Designing a nanobody against an anti-sigma factor antagonist

The target is an anti-sigma factor antagonist from Eubacteriales, and the sequence used here may be a single domain of the protein. Its binding site is largely helical, with contributions from neighboring loops, and mixes nonpolar side chains with charged and polar ones.

Target sequence: MVYEVANGVLIYYLPEELDHYAADMLKRKTAHVFDEEEIRYLIFDFSKTQFMDSSGIGLITGRFRMVHDKGGCVYAVHVNETIDRILLMSGIYRILKKMDSLDAIKKEMVKGGYYE

The binder is a 125-residue nanobody, which starts as: QVQLVESGGGVVQPGRSLRLSCAASGSTFGIFSMGWYRQAPGKQRELVASIHVITSRTNYADSVKGRFTISRDNSKNTMYLQMNSLKPEDTAVYYCYAEKFTPPSDYDIERTDYWGQGTQVTVSS

The predicted pose of the binder on its target:
């Protein structure tokens, strides 16, 4: 509901408003996941998200740093026009890959040899 | 590389209005939030109002709700604070601020806050 973990992939199901409160809550709820599992891929699902402030950008960059040293990737799916403009203006697409779907991400993982 | 210049401060009687302006110049791409803080003598700097650049969503301190209105010019280089029904407790130096993201490297994004020099607002009889 809030997140999902499987096979080294962590998926964040982002809320309607990704503000300071939501970003802190997501960080707290998933802190143990990075201690208990080797997370290599992060997916941010914006399906429900209509607003995001700088705290949302901070969540994404902070989580990217946690997987970057392991050659990991960070993806975004279901990005609407408003969120796309926010993400573009922040410059975060340098580290965040916008994908059409979870299936597109799975295909990229197979192509890179990370997914069996 | 962002310069913020405030104007419109002054001395006014209680119940009157003032309009503050903040002109932004320089490397303004990447500014995603702008707003106003104020600092009264002997007090901490506090948020007054903010506006999201993309969505125009606003936020106000409880002490100014219904009296102050933040807005931005269509050119997106100038922000305003309309201050109505001014009270002595609104006396402060008002600072324009902006939050900007810049990429310092290929793998990082840095958030930078920019501040104006401040403009004095004094509300007294």
């Amino acid at each position: 509901m809030v997140y999902e973990v499987a096979n080294g992939v962590l998926i964040y199901y982002l809320p309607e408003e990704l503000d300071h409160y939501a970003a802190d809550m997501l960080k707290r709820k998933t802190a143990h996941v990075f201690d208990e599992e080797e997370i290599r891929y992060l997916i941010f699902d914006f399906s429900k998200t209509q607003f995001m402030d700088s705290s949302g950008i901070g969540l994404i960059t902070g989580r990217f740093r946690m997987v970057h040293d392991k050659g990991g990737c960070v993806y975004a799916v279901h990005v609407n026009e408003t969120i796309d403009r926010i993400l573009l203006m922040s410059g975060i697409y340098r580290i965040l890959k916008k994908m059409d779907s979870l299936d597109a991400i799975k295909k990229e993982m197979v192509k890179g040899g990370y997914y069996e | 590389q962002v310069q913020l210049v405030e104007s419109g401060g002054g001395v006014v009687q209680p119940g009157r209005s003032l309009r503050l302006s903040c002109a932004a110049s320089g490397s303004t791409f990447g500014i995603f939030s702008m707003g106003w803080y104020r600092q009264a003598p002997g007090k901490q700097r506090e948020l007054v109002a903010s506006i999201h650049v993309i969505t125009s969503r606003t936020n106000y301190a409880d002490s100014v709700k219904g009296r102050f209105t933040i807005s931005r010019d269509n050119s997106k280089n100038t922000m305003y604070l309309q201050m109505n029904s001014l009270k002595p407790e609104d006396t402060a130096v008002y600072y324009c601020y902006a939050e900007k993201f810049t990429p310092p490297s290929d793998y990082d994004i840095e958030r930078t806050d920019y501040w104006g020099q401040g403009t004095q607002v004094t509300v007294s009889s």

Residues are numbered sequentially along each chain, not by an antibody scheme. At the outset, the binder's CDR1 meets target S54, and its CDR2 meets target E17, F51, M52, R85, I86 and M89. CDR3 reaches across the target from S54 and I57 to F64, R65, H68 and the stretch from S90 to R94.

Every structure here, and every verdict on whether binding rises, falls or holds, comes from computation rather than measurement. Each design adds mutations to the best binder so far, called the reference, which at first is the starting nanobody.

Design 1. With G30S+D106T+D108G, the binder is predicted to bind the target less avidly. In the reference, two CDR3 aspartates form salt bridges, D106 with target R94 and D108 with target R65, while G30 in CDR1 only grazes target M89. Threonine and glycine carry no charge, so neither can replace a salt bridge. That loss is a plausible cause, but the mutant has no reliable modelled pose in which to check it. The reference stays.

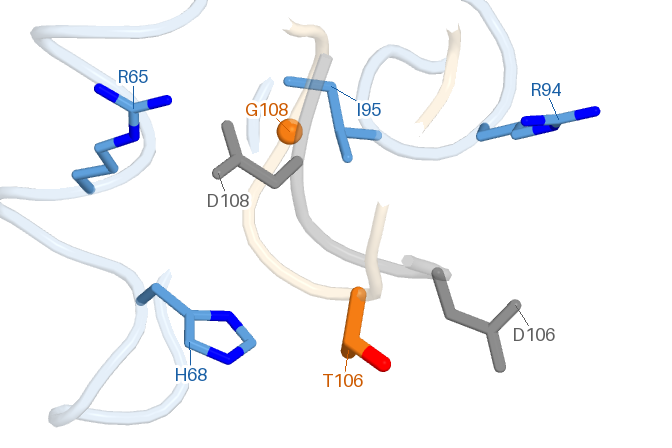
D108G and D106T near target R65, H68, R94 and I95, with old side chains in gray, new ones in orange and target residues in blue. Dashes in these pictures mark polar contacts in a single prediction; some don't hold up in repeat predictions, and the text doesn't count them.

Design 2. E99A+F101L+R111K renders the binder far less potent in the prediction. All three positions are in CDR3. E99 only brushes target S54 and R111 has no lasting contact, but F101 lies against target S54, I57 and S90. Leucine keeps the nonpolar character while giving up the broad, flat ring. The mutant cannot be placed with confidence, so F101L is a suspect only because it alters the residue with the most to lose. The mutations are dropped.

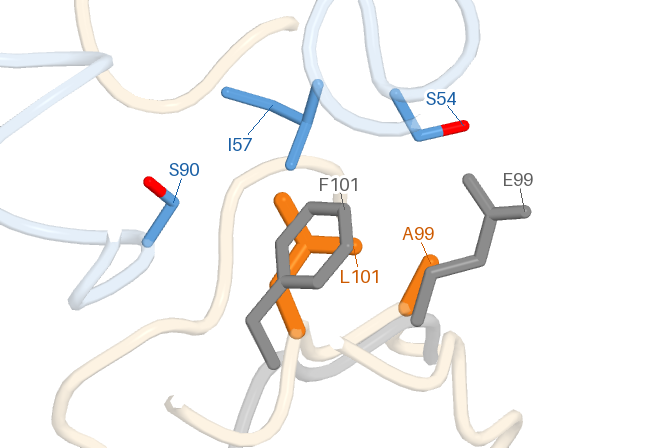
F101L and E99A beside target S54, I57 and S90.

Design 3. The binder bearing F32Y+I109F is expected to stick to the target worse than the reference. F32 in CDR1 rests on target S54, and I109 in CDR3 fits against target T61, G91 and I92. Both mutations add bulk, a hydroxyl in one case and an aromatic ring in the other. Either could crowd a close fit, though no trustworthy pose emerges to show this. The starting nanobody remains the reference.

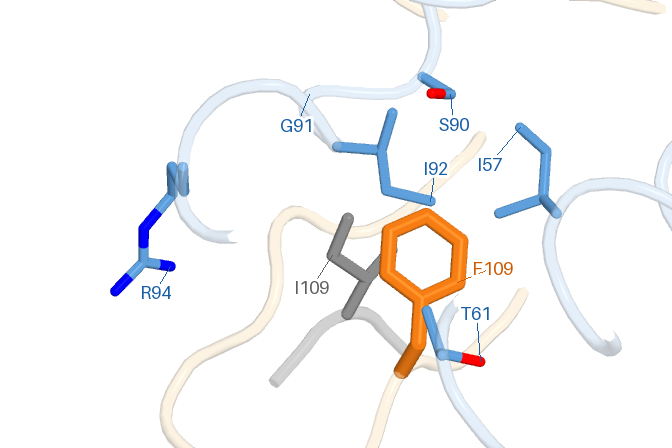
I109F among target I57, T61, S90, G91, I92 and R94.

Design 4. The G30S+H52M+Y107Q mutations boost predicted affinity for the target. In CDR2, H52 lies against target F51 and I86 and hydrogen-bonds to the backbone of the target's M52. The binder's new methionine gives up that bond, keeps both packing partners and adds target D53. A flexible, nonpolar chain may suit the F51 and I86 surface better than a polar ring does. Nearby, the binder's F32 gains target S90, T55 gains target I86, and I54 gains a backbone hydrogen bond with target R85.

Meanwhile, Q107 only skims target F64 and H68, where the tyrosine had packed, and S30 stays marginal at target M89. The CDR2 region is therefore the likeliest source of the gain, although no mutation is tested alone. This design becomes the reference.

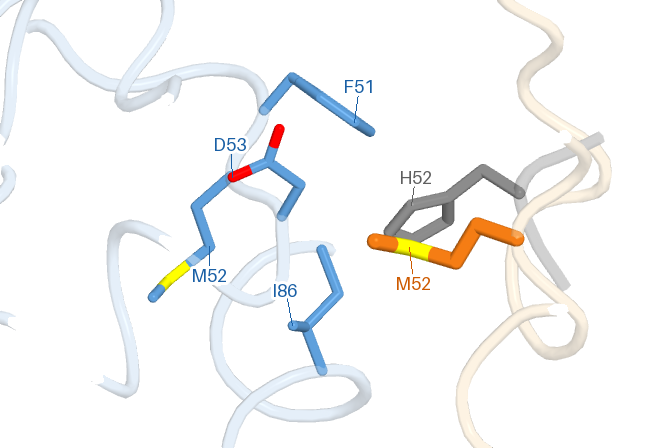
The binder's H52M next to target F51, M52, D53 and I86.

Design 5. The binder with S33A+I54V+R111Q is computed to outbind the reference. At position 54 in CDR2, valine keeps the packing and backbone hydrogen bond with target R85, and trades contact with target I86 for M89. It is shorter than isoleucine but still branched and nonpolar, which suits a methionine and the hydrocarbon stem of an arginine. Position 33 in CDR1 has no stable contact before or after, and position 111 still just brushes target S54. These small shifts do not clearly explain the gain. All three mutations are carried forward.

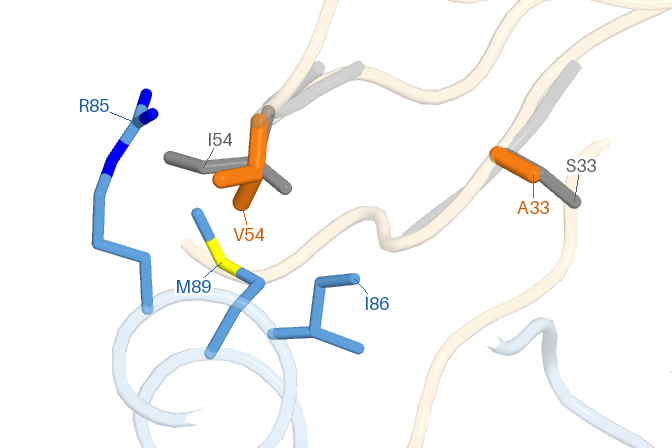
I54V and S33A, shown with target R85, I86 and M89.

Design 6. Taken as a pair, F29S+T112V appears to favor binding in the model. Position 29 in CDR1 has only a glancing contact with target M89, whether as phenylalanine or serine, and position 112 in CDR3 makes no steady contact in either form. The contacts offer no explanation, and an effect on loop shape is only a guess. This design is the new reference.

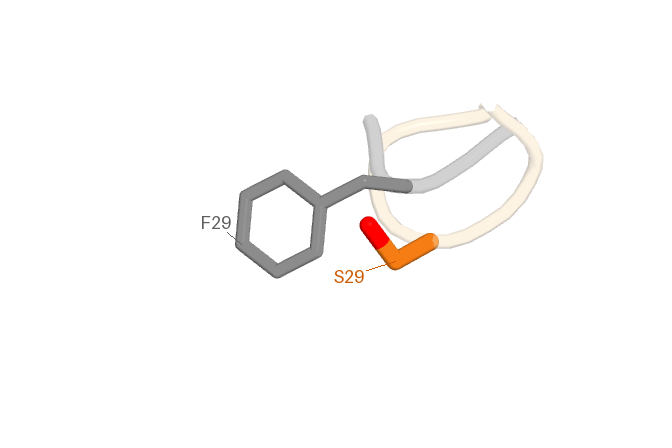
F29S, with no target residue near enough to be drawn.

Design 7. With I31L+T102I+P104V, the binder is predicted to bind the target more avidly. L31 in CDR1 grazes target M89 just as isoleucine does, and CDR3 positions 102 and 104 stay off the target. The visible change is elsewhere, as the binder's Q107 now settles against target F64. Replacing a proline and placing branched side chains around P103 could adjust how CDR3 lies, but that is an inference. All three mutations join the reference.

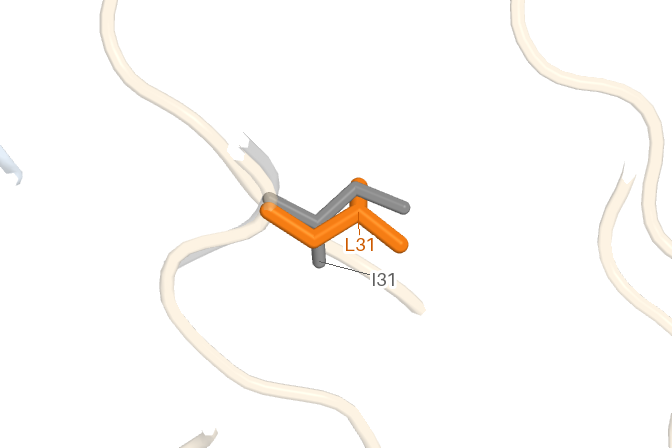
I31L, which has no target residue close enough to show.

Design 8. E99G+Q107N+D108Q renders the binder much less potent by prediction. In the current reference, E99 hydrogen-bonds to target S54, and glycine has no side chain to do so. Neutral Q108 loses the aspartate's salt bridge with target R65 and merely brushes target I95. N107, however, keeps the glutamine's packing on target F64 and H68 and its hydrogen bond to H68.

Elsewhere, the binder's I109 loses a backbone hydrogen bond with target R65, and its F32 and M52 lose target M89 and D53, respectively. A regained salt bridge between D106 and target R94 evidently does not compensate. Removing the two acids seems the likeliest cause, and the reference is unchanged.

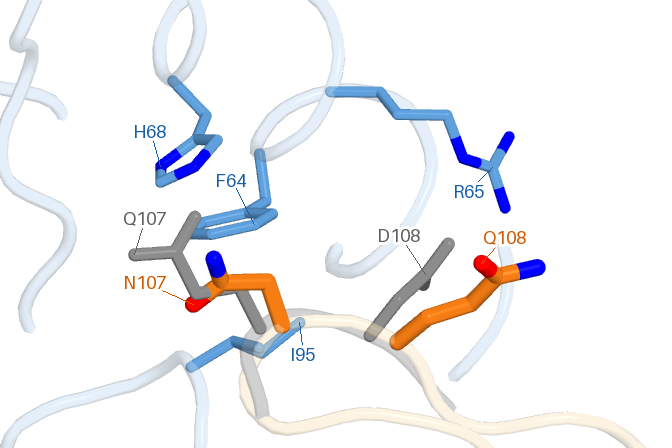
Q107N and D108Q facing target F64, R65, H68 and I95.

Design 9. The binder bearing F101K+S105K+I109L is expected to stick far worse than the reference. F101K puts a positive charge where a ring covers target I57 and S90. S105K puts another at a residue that makes a backbone hydrogen bond with target R94, itself positive. I109L moves the branch point of a side chain nestled against target T61, G91, I92 and R94. Any of these could hurt, and without a dependable pose they cannot be told apart. None is kept.

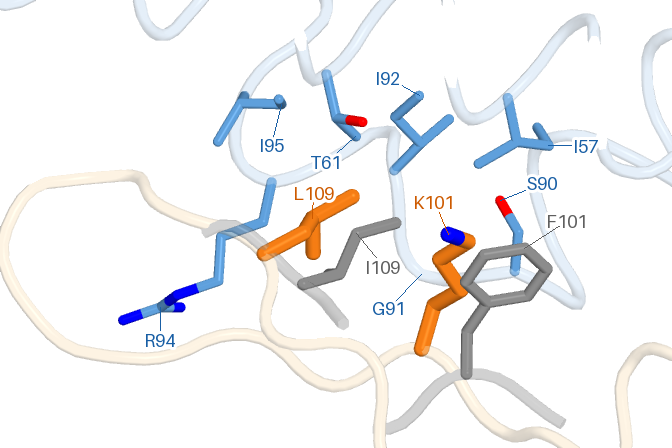
I109L and F101K with target I57, T61, S90, G91, I92, R94 and I95.

Design 10. The L31I+S105G mutations leave predicted affinity about the same. Position 31 returns to isoleucine and remains peripheral at target M89. G105 keeps the bond with target R94, as makes sense for an interaction that uses the backbone. The binder's Q107 lets go of target H68, while D108 gains packing on target F64 and a backbone hydrogen bond with R94, and these changes may offset each other. With no clear gain, the reference stays.

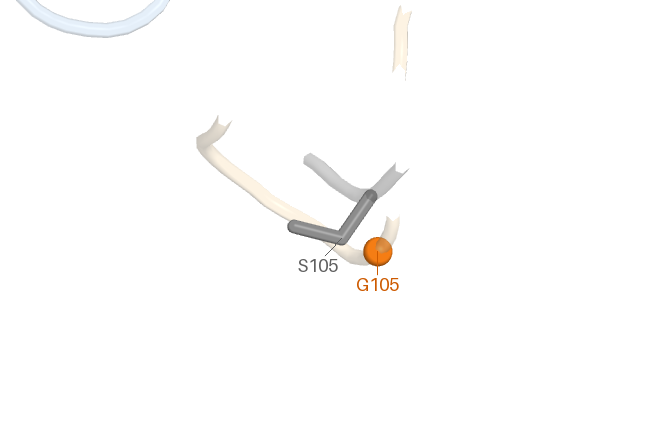
S105G, with no target residue within drawing range.

Design 11. The binder with F101Y+P103F+I109R falls far short of the reference in computed binding. Tyrosine adds a hydroxyl to the ring at target I57 and S90, and phenylalanine replaces the compact proline that rests on target R94. Arginine brings a long, charged chain to the largely nonpolar spot by target G91 and I92, close to R65 and R94. Crowding and charge repulsion are both plausible, but the model gives no firm placement. The mutations are discarded.

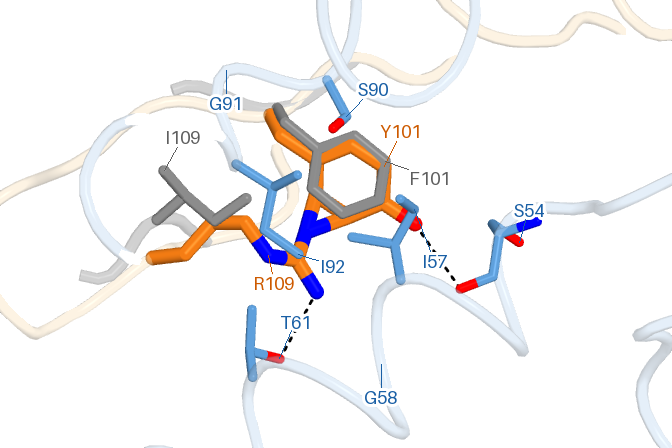
I109R and F101Y near target S54, I57, G58, T61, S90, G91 and I92.

Design 12. Taken together, F101I+D106S appears in the model to disfavor binding strongly. In this reference D106 has only a faint contact with target R94, whereas F101 still covers target S54, I57 and S90. Suspicion therefore falls on F101I, though there is no credible pose to inspect. Read alongside design 2, this suggests that being nonpolar is not enough at position 101 and that shape matters. The reference stands.

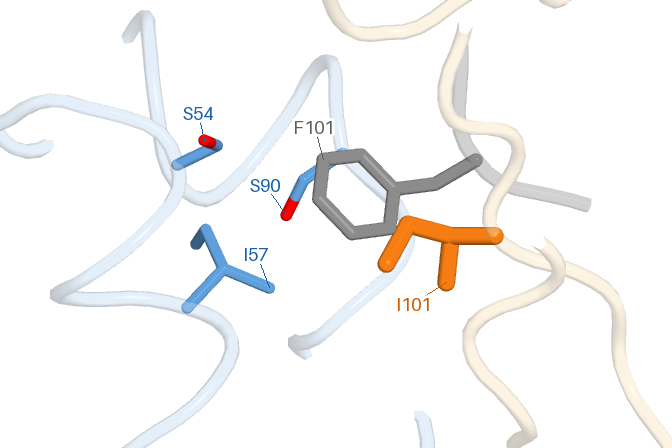
F101I against target S54, I57 and S90.

Design 13. With S30F+Q107T+D108M, the binder is predicted to bind less avidly. F30 turns a glancing contact with target M89 into real packing. T107 still rests on target F64 and H68 but loses the hydrogen bond to H68. Uncharged M108 forfeits the salt bridge and hardly reaches target R65, and the binder's I109 again loses its backbone bond with that arginine. The added nonpolar contact apparently cannot make up for these polar losses, and the design is set aside.

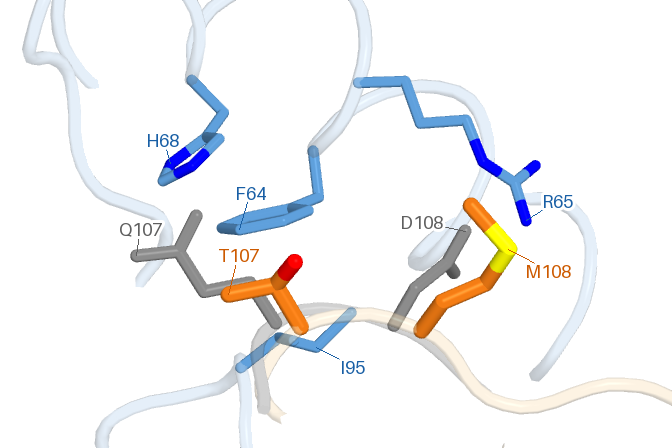
Q107T and D108M alongside target F64, R65, H68 and I95.

Design 14. S105T+D108E+I109P renders the binder far less potent in the calculation. E108 keeps the salt bridge with target R65 and adds packing on T61, F64 and R65. P109 retains target G91 and I92 but loses T61, R94 and the backbone bond with R65. T105 loses its bond with target R94, and Q107 comes away from target F64 and H68. Proline restricts the backbone and has no amide hydrogen to donate, so it may reshape the loop, although the longer glutamate or branched threonine could contribute. Keeping the salt bridge is not enough here, and the reference is retained.

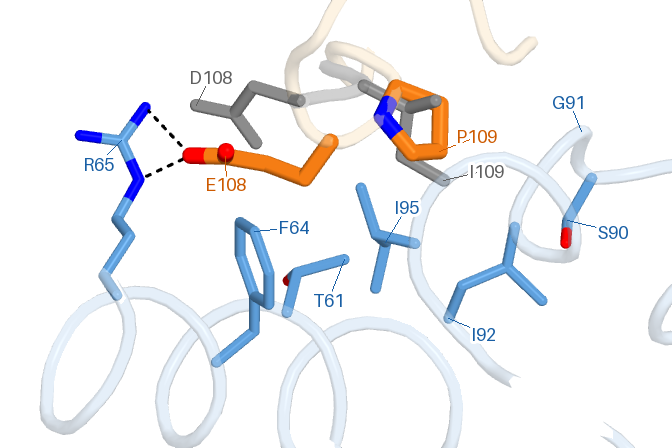
I109P and D108E with target T61, F64, R65, S90, G91, I92 and I95.

Design 15. The binder bearing V54I+F101Y+P103L is expected to stick much worse than the reference. Its I54 meets target R85 and M89 as valine does, and L103 still rests on target R94. Y101 keeps target I57 and S90 but loses S54, and the binder's I109 slips off target R94. These changes look modest for so large a drop. A poorly accommodated hydroxyl or the loss of proline's rigidity would each fit both this result and design 11. The mutations are not adopted.

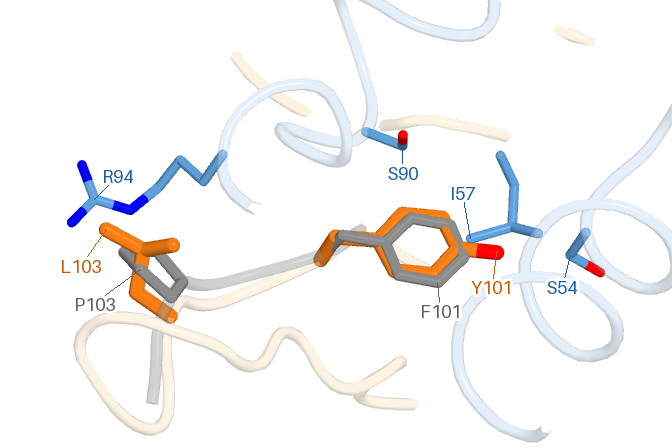
F101Y and P103L beside target S54, I57, S90 and R94.

The best binder overall is design 7. It has a confidently modelled interface and is predicted to bind far better than the starting nanobody. It carries F29S+G30S+I31L+S33A+H52M+I54V+T102I+P104V+Y107Q+R111Q+T112V.

Final sequence: QVQLVESGGGVVQPGRSLRLSCAASGSTSSLFAMGWYRQAPGKQRELVASIMVVTSRTNYADSVKGRFTISRDNSKNTMYLQMNSLKPEDTAVYYCYAEKFIPVSDQDIEQVDYWGQGTQVTVSS

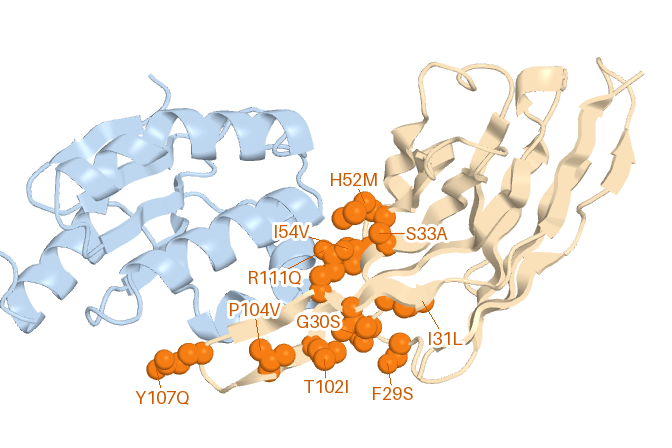
The whole final complex, with the target in pale blue, the binder in pale orange and side chains that differ from the start as orange spheres.

The predictions favor a binder that covers the target's nonpolar surface with closely fitting side chains. In CDR1, F32 spreads over target D53, S54, I57, I86, M89 and S90. In CDR2, the preferred design has methionine at 52 against target F51 and I86, and valine at 54 against target R85 and M89. In CDR3, it keeps phenylalanine at 101 over target I57 and S90, proline at 103 on target R94, and isoleucine at 109 by target T61, G91 and I92.

Around this packing, the predictions favor complementary polar partners: the binder's D108 with target R65, R57 with target E17, E99 with target S54, and Q107 with target H68. Position 105 bonds to target R94 through its backbone, and small residues, serine or glycine, preserve that bond.

The changes to avoid are replacing F101, I109 or P103 and removing the charge at 108, since every design that does so is predicted to bind worse. Those mutations always come with others, so their individual costs remain uncertain. The predicted gains come instead from sets of mutations in CDR2 and at loosely engaged loop positions, with the central CDR3 residues left in place.